User: How does a nanobody hold a surface that is greasy in one place, charged in the next, and edged by a strand with exposed backbone? The target is an antibiotic biosynthesis monooxygenase from Alphaproteobacteria, possibly one domain of it. Here are the two chains, each numbered straight through from its first residue.
Target: MKRSTFGQINRITTAAGKRDEVFQLVLTGSDKMPGCKSYVVGKDAENEDVIWVSEVWDSPDLQAASLKLPETGAAVEEAMSMIVTFETVATTAPTIAV
Starting nanobody: QVQLQESGGGLVQAGGSLRLSCAASGSGFIVIAEGWYRQAPGKEREFVAGIYDGGSPFYADSVKGRFTISRDNAKNTVYLQMNSLKPEDTAVYYCAVLVRLPDADPGGGHPVNMYWGQGTQVTVSS

Folding the sequences together gives this model.
């Protein structure tokens, strides 16, 4: 059974002093991914090493395909020296609203 | 869940070589990226080498030309060949993987998680 939309909430912890650089890498490629309906990147208000990413996709398959995009690979390659943890903390079934 | 098992560390004289291995086990996961990191006493953990699925290997400047990362897809194992070792390479070496996990429930998608090994000690004496 496939859903018409699919959501994922990810938490990234960075090395000390590296959050701004990682934030920019995550943000730069995000708005051109096929099937991506929303991609919101936020800095954690209290923990200076934490970034949150809230994603909405047409399907889980399109989210999975984004991991094979060259732009994703370039971002991962550049960010690997600065990331301490990456974790999907929730998957969701979003309702699209204004 | 994914478990990582590092091996291949030990004591070696300067100028020598070691080969580290990191075997990933579990079911249904797909490796997106793999890397080696190290932490010397009193220092922060630093990146050493990485490989993205379908991409070329990449390295920290301090090890470029001396270390080679490679992957055996059949064994789900990543290697770090370390040549021309220096006392400054002494550290605990950690393997890390970024994986896509199996779908946790129908239509729920595929979590993406980073996992770390427990580390293996490399000591380079002069």

Expert: The difficulty is that neighbouring patches want different chemistry. On the target's helices, L67, V76 and M80 are greasy, while K68 and E77 carry opposite charges. Beside them, the strand from V84 to T88 offers backbone groups for hydrogen bonds. The starting nanobody covers the helices mostly with CDR1 and CDR2 and the strand with CDR3. Nothing here has been measured in a laboratory: the structures are predicted, and each effect is judged by how a structure prediction model scores the interface.

User: Start in CDR1, under M80. What does A33G/G35Y do to the parent sequence?

Expert: This mutant is far less likely to bind, by the model, so the parent sequence stays. A33 and G35 only graze target M80, with A33 also near V76. Y35 now rests on M80 and G33 touches nothing steadily. Binder M114 gains M80 too, but F58 loses it, N113 leaves E87, and W116 gives up its hydrogen bond to the backbone of V84. A likely reason is size: a bulky ring where glycine sat may push neighbours aside.

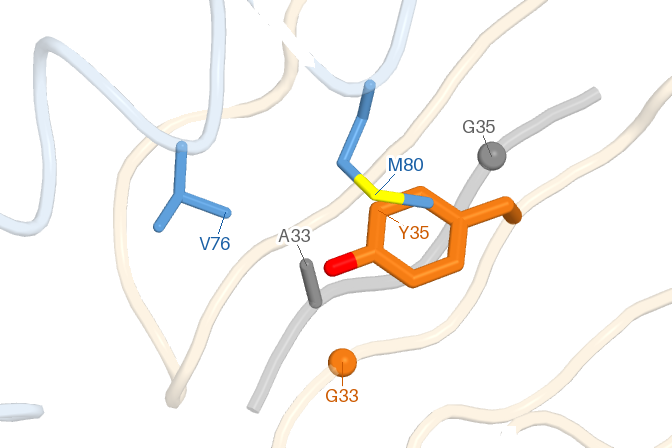
Close-up of A33G and G35Y, with the old side chains in gray, the new ones in orange and target residues V76 and M80 in blue. Throughout, dashed lines are the polar contacts of just the one model drawn; a bond that most other predictions lack is treated as absent in the text.

User: Now CDR3, facing the strand. What happens with G108T/V112G?

Expert: The modelled interaction gets much weaker, and the parent sequence is kept. In it, G108 makes a backbone hydrogen bond to target T91. V112 covers F86 with its side chain and pairs backbone to backbone with T88. The model finds no trustworthy placement for the mutant, so individual losses can't be read. Glycine has no side chain to cover F86, which may contribute, but the two replacements are not separated.

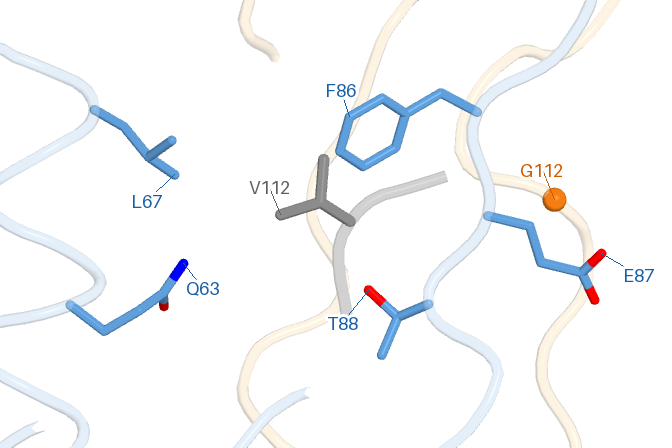
Close-up of V112G, laid onto the parent's pose, near target residues L67, F86 and T88.

User: And four at once, Y52P/F58L/R100W/N113D?

Expert: By the model, binding becomes far less likely, and none of the four is carried forward. In the parent sequence, Y52 hydrogen-bonds the backbone of target L67 and lies against G73 and V76; F58 covers E77 and M80; R100 rests on A64 and L67; N113 touches E87 and bonds the backbone of T88. No reliable pose emerges for the mutant. One plausible factor is that proline at 52 cannot supply the tyrosine's side-chain hydrogen bond, though any of the four could matter.

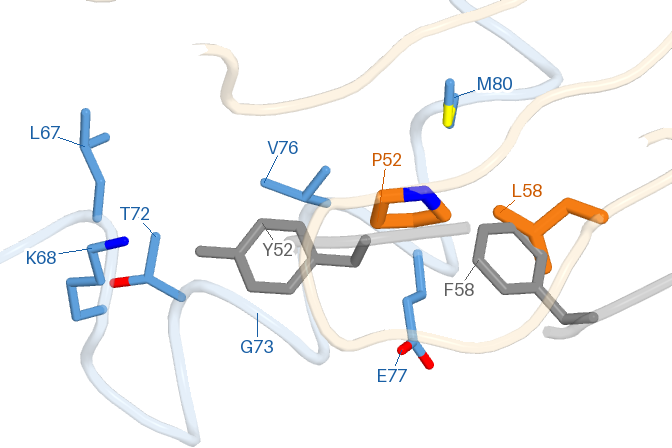
Close-up of Y52P and F58L, with target residues L67, V76, E77 and M80 among those drawn.

User: What if R100 becomes aromatic while G108 gains a methyl group, as in R100F/G108A?

Expert: The model sees practically no change, so the parent sequence stays as it is. F100 rests on target A64 and L67 just as R100 does. A108 trades the backbone hydrogen bond to T91 for light touches on F6, P60 and T91. Position 100 probably does not need a positive charge here, since its contacts are with greasy side chains.

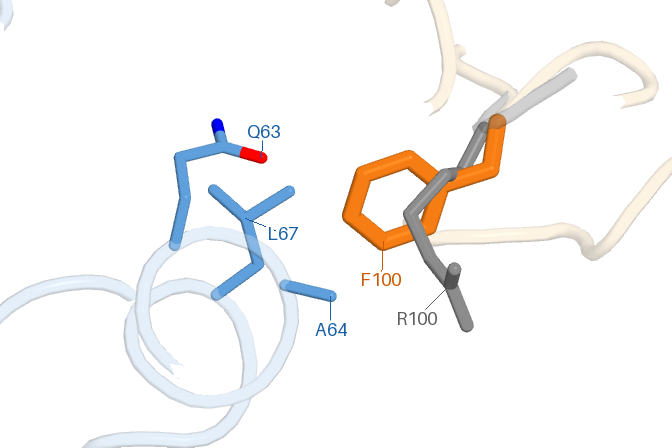
Close-up of R100F beside target residues Q63, A64 and L67.

User: Suppose CDR3 becomes more polar: L98S/G108A/G109R/P111Q?

Expert: This one is far less likely to bind, by the model, and is dropped. The parent's L98 packs against target F86, P111 against T88, and G109 only brushes F6 and P60. G108 supplies the backbone bond to T91. The mutant has no dependable pose. Small, polar serine is a poor match for F86, which may be part of the problem; G108A is a weaker suspect, having made little difference alongside R100F.

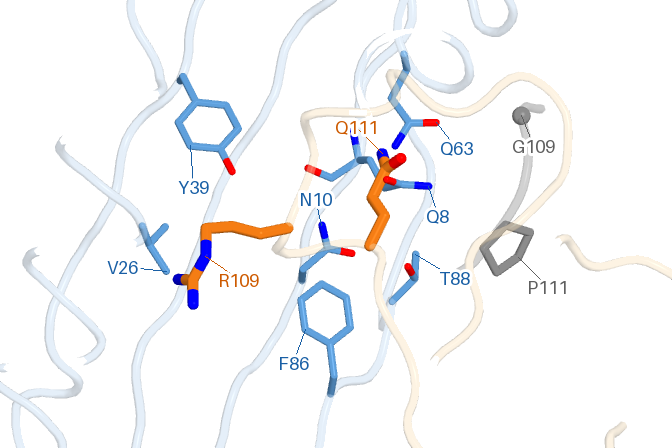
Close-up of G109R and P111Q, laid onto the parent's pose, with target residues Q63, F86 and T88 among those drawn.

User: Then I32V/F58W/L98N/G109Y, which touches all three loops?

Expert: Again the modelled interaction is much weaker, and the parent sequence remains. I32 sits on target L67, F58 on E77 and M80, and L98 on F86, while G109 lightly meets F6 and P60. The model cannot place this mutant with confidence, so no single replacement can be blamed. Asparagine at 98 would, like serine, set a polar group against greasy F86, which is one possible cause.

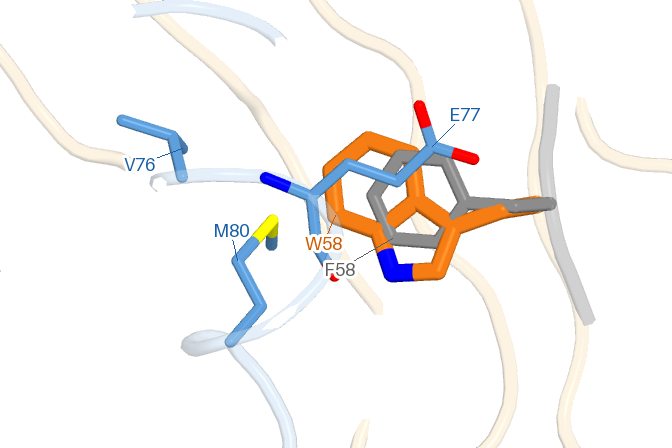
Close-up of F58W, laid onto the parent's pose, near target residues V76, E77 and M80.

User: What about removing polar groups instead, with Y52F/G108I/P111L/N113I?

Expert: It is far less likely to bind, by the model, and the nanobody shifts to a different pose. F52 keeps target G73 and V76 and adds E77, but loses the bond to the backbone of L67. I108 makes a backbone bond to S30 instead of T91, L111 moves from T88 to W57 and S66, and I113 merely grazes A64, A65 and S66. Neither F52 nor I113 can make the side-chain hydrogen bonds of the residues they replace, which may help explain the shift. The parent sequence is retained.

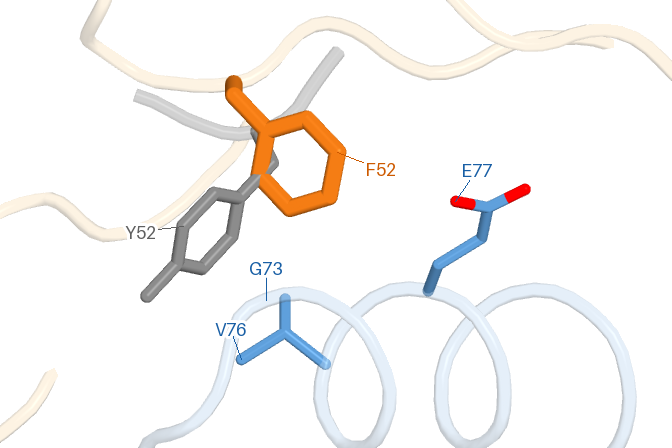
Close-up of Y52F, with the parent binder laid onto the new pose, beside target residues G73, V76 and E77.

User: Back to position 35, with an aliphatic side chain this time: G35I/G107A?

Expert: The modelled interaction gets far weaker, so neither replacement is kept. I35 does pack on target M80, and Y37 gains a hydrogen bond to the backbone of I83. But F47 lets go of M80 and N113 of E87. A107 still makes only slight contact, now with R3 and P60 rather than F6 and P60. As with G35Y, added bulk at 35 may disturb the residues already serving M80.

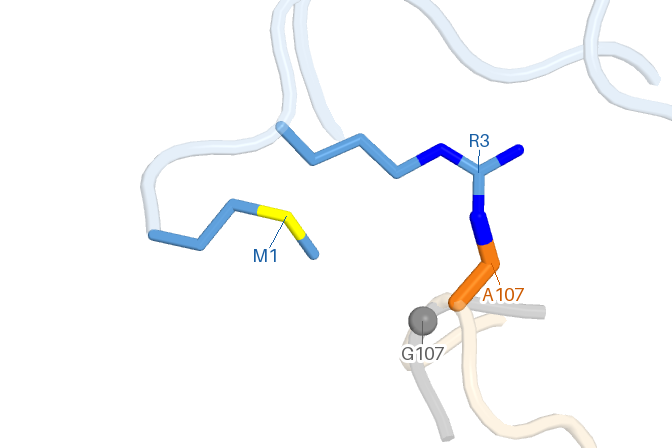
Close-up of G107A near target residues M1 and R3.

User: How does the K68 side respond to I32F/G50E/Y52R/D53T?

Expert: Poorly: the mutant is far less likely to bind, by the model, and the parent sequence stands. There, D53 forms a salt bridge with target K68, I32 covers L67, Y52 spans L67, G73 and V76, and G50 skims M80. With the replacements, no pose is convincing. Threonine has no charge with which to answer K68, a plausible loss, but it arrives with three other changes.

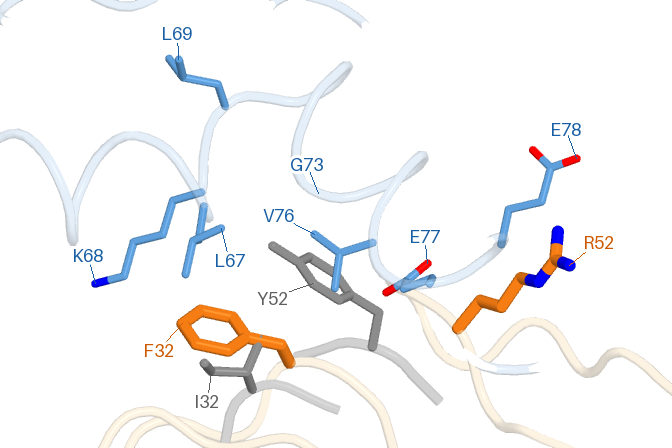
Close-up of I32F and Y52R, with target residues L67, K68, V76 and E77 among those drawn.

User: Next, R100Q/G109L. One charge goes and one greasy side chain arrives.

Expert: This mutant is more likely to bind, by the model, and becomes the new parent sequence. Q100 keeps target L67, gives up A64 and gains a hydrogen bond to Q63. The larger change in contacts is at 109: glycine barely met F6 and P60, whereas L109 packs on F6, G7, Q8, W57, P60 and Q63. Greasy leucine probably suits F6, W57 and P60, though the two replacements are not tested apart.

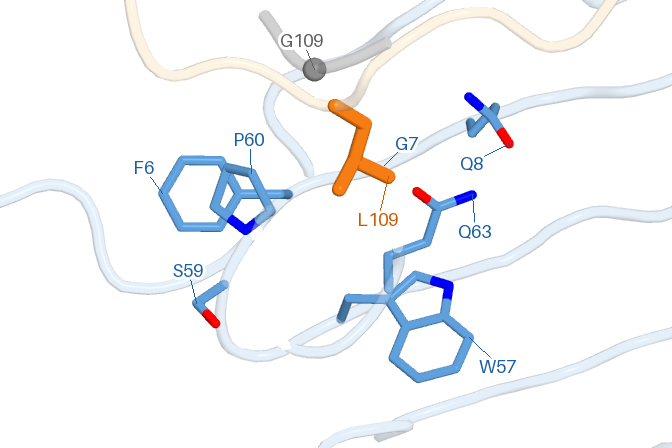
Close-up of G109L among target residues F6, W57, P60 and Q63.

User: On that new parent sequence, what does I30D/D53W/G108P/P111K do?

Expert: The modelled interaction gets stronger again, and all four replacements enter the parent sequence. I30 had no steady contact; D30 now forms the salt bridge with target K68 that D53 used to make, and W53 packs on the same lysine. I32 also reaches K68, Y52 adds a bond to the backbone of L69, and Q100 regains A64. K111 stays on T88 as P111 did, while P108 has no steady contact. There is a cost, as L109 leaves F6, G7 and Q8. A likely benefit is that K68 now has both an opposite charge and an aromatic neighbour, but the group's gain can't be assigned to any one change.

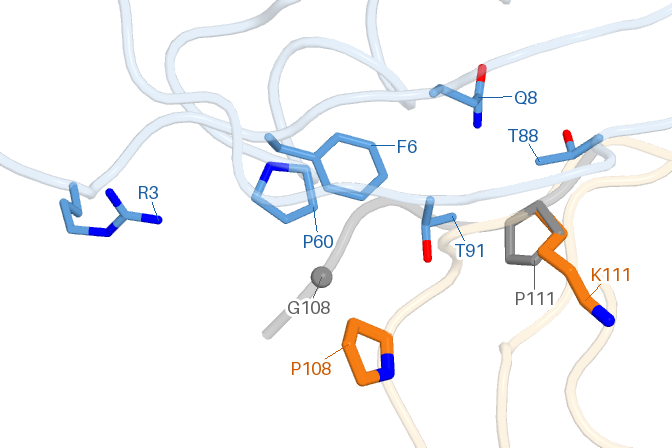
Close-up of G108P and P111K, with target residues F6, P60, T88 and T91 among those drawn.

User: Does G35L/G50N/Y52D/V112I build on that?

Expert: No, it is far less likely to bind, by the model. I112 keeps every contact of V112, with target L67, F86 and T88, so the trouble probably lies elsewhere. D52 loses the tyrosine's bonds to the backbone of L67 and L69 and its cover over K68, T72, G73 and V76, ending up against E77, where like charges should repel. L35 gains M80, but Y37, F47 and F58 all lose it. New hydrogen bonds from N50 to the backbone of E77, from S56 to E77 and from Y37 to the backbone of I83 do not compensate. The parent sequence is unchanged.

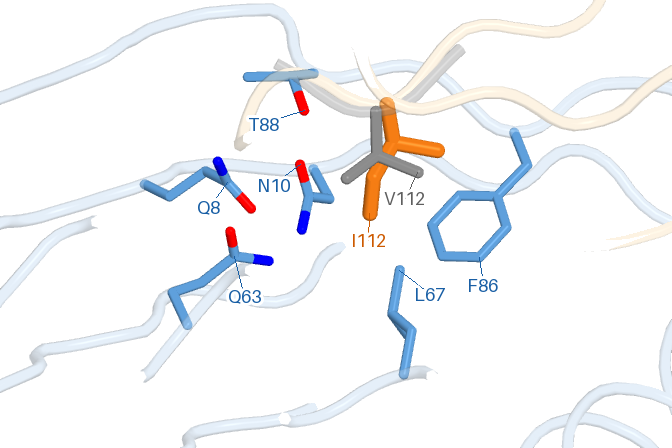
Close-up of V112I, with target residues L67, F86 and T88 among those drawn.

User: And E34Y/Y52V/W53K/M114V?

Expert: The model moves the nanobody to another pose and rates the interaction far weaker, so the parent sequence holds. V52 keeps target G73 and V76 but loses K68, T72 and both backbone bonds. K53 has no steady contact where W53 lay on K68, and two positive charges there would repel. V114 loses T85 and F86, including the backbone pairing with F86, and only grazes A65. Y34 touches M80 as faintly as E34 did.

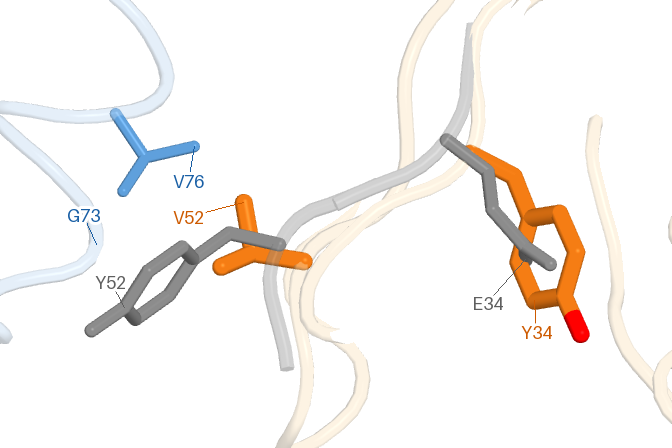
Close-up of E34Y and Y52V, with the parent binder laid onto the new pose, near target residues G73 and V76.

User: Could a positive charge facing E77 help, as in G50R/S56D/F58Y/H110Y?

Expert: Not in this company: the mutant is far less likely to bind, by the model, and is set aside. R50 does form a salt bridge with target E77 and a bond to its backbone. Y110 preserves the contacts of H110 with F6, P60 and the backbone of Q8, and D56 is as idle as S56. But Y58 loses E77 and M80, F47 loses M80, I32 loses K68, and Y52 loses its bond to L69. M114 gaining M80 and Y37 gaining S81 do not offset this. The new charge pair perhaps cannot repay the lost greasy cover.

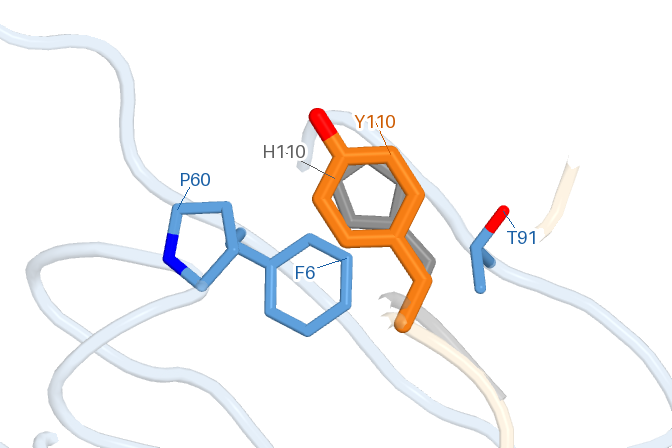
Close-up of H110Y beside target residues F6, P60 and T91.

User: What about F58R/L109F, a smaller set?

Expert: It is again far less likely to bind, by the model, and the parent sequence continues. R58 stays on target E77 and bonds its backbone, but no longer covers M80. L109 touches only Q63, lightly, and F109 touches nothing steadily. With so little at stake at 109, F58R is the likelier culprit: a charged side chain is a poor substitute for phenylalanine over greasy M80.

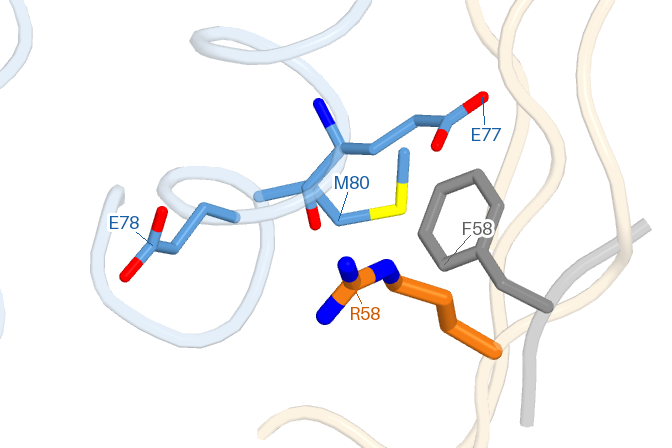
Close-up of F58R near target residues E77, E78 and M80.

User: And Y52R/L109K/K111N/V112Y?

Expert: The modelled interaction is much weaker, with no pose worth trusting, so none of these is adopted. At stake are Y52's broad contact from target L67 to V76, K111's contact with T88, and V112's cover over L67 and F86 with its backbone pairing to T88. Arginine at 52 would bring a positive charge close to K68, one possible reason among several.

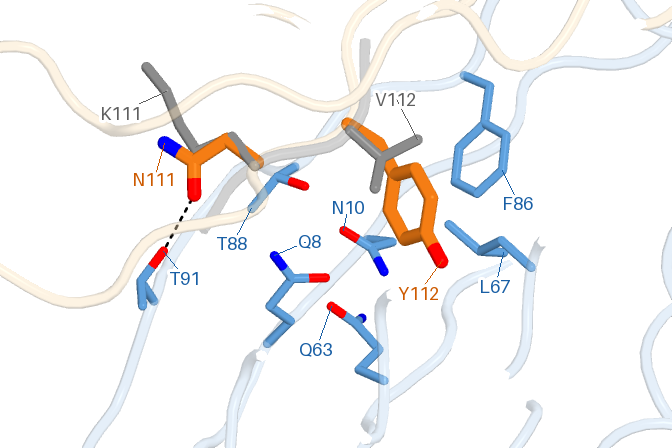
Close-up of K111N and V112Y, with target residues L67, F86, T88 and T91 among those drawn.

User: So which sequence comes out best overall?

Expert: The parent sequence that includes I30D/D53W/R100Q/G108P/G109L/P111K. The model rates it far more likely to bind than the starting nanobody, and its predicted interface is confident.
Best sequence: QVQLQESGGGLVQAGGSLRLSCAASGSGFDVIAEGWYRQAPGKEREFVAGIYWGGSPFYADSVKGRFTISRDNAKNTVYLQMNSLKPEDTAVYYCAVLVQLPDADPGPLHKVNMYWGQGTQVTVSS

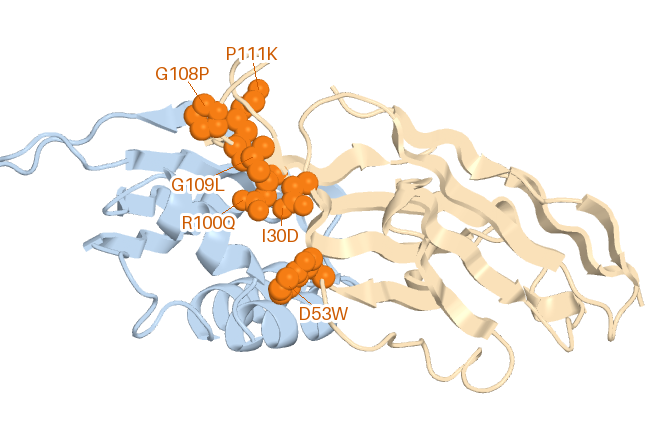
The whole complex, with the target in pale blue, the binder in pale orange and the side chains that differ from the start as orange spheres.

User: What does this target want from a binder, then?

Expert: The predictions favor a greasy, aromatic grip on the helices. F58 and F47 cover target M80, and every replacement tried at 58 (L, W, Y, R) sits in a much weaker mutant. Y52 looks just as valuable, because it combines ring contact with hydrogen bonds to the backbone of L67 and L69; P, F, R, D and V all come with large losses, though never alone. Around K68, the favored arrangement is D30 for charge and W53 for packing, with I32 alongside.

Against the strand, the predictions favor L98 and a modest branched side chain at 112 over F86, with N113 and M114 helping to hold the backbone of T88 and F86. Isoleucine at 112 keeps the contacts, while glycine and tyrosine appear only in failed groups. Position 100 is more forgiving: F is neutral beside G108A, and Q belongs to an improved pair. L109 arrives in that same pair, but its contacts later thin out, so its own value is uncertain.

As for what to avoid, the predictions disfavor bulk at 35, where Y, I and L all gain M80 while neighbours lose it. They also give no support for polar residues at 98, a negative charge at 52 near E77, or a positive one at 52 or 53 near K68. Most of these verdicts come from grouped replacements, so they are best treated as leads to test one at a time.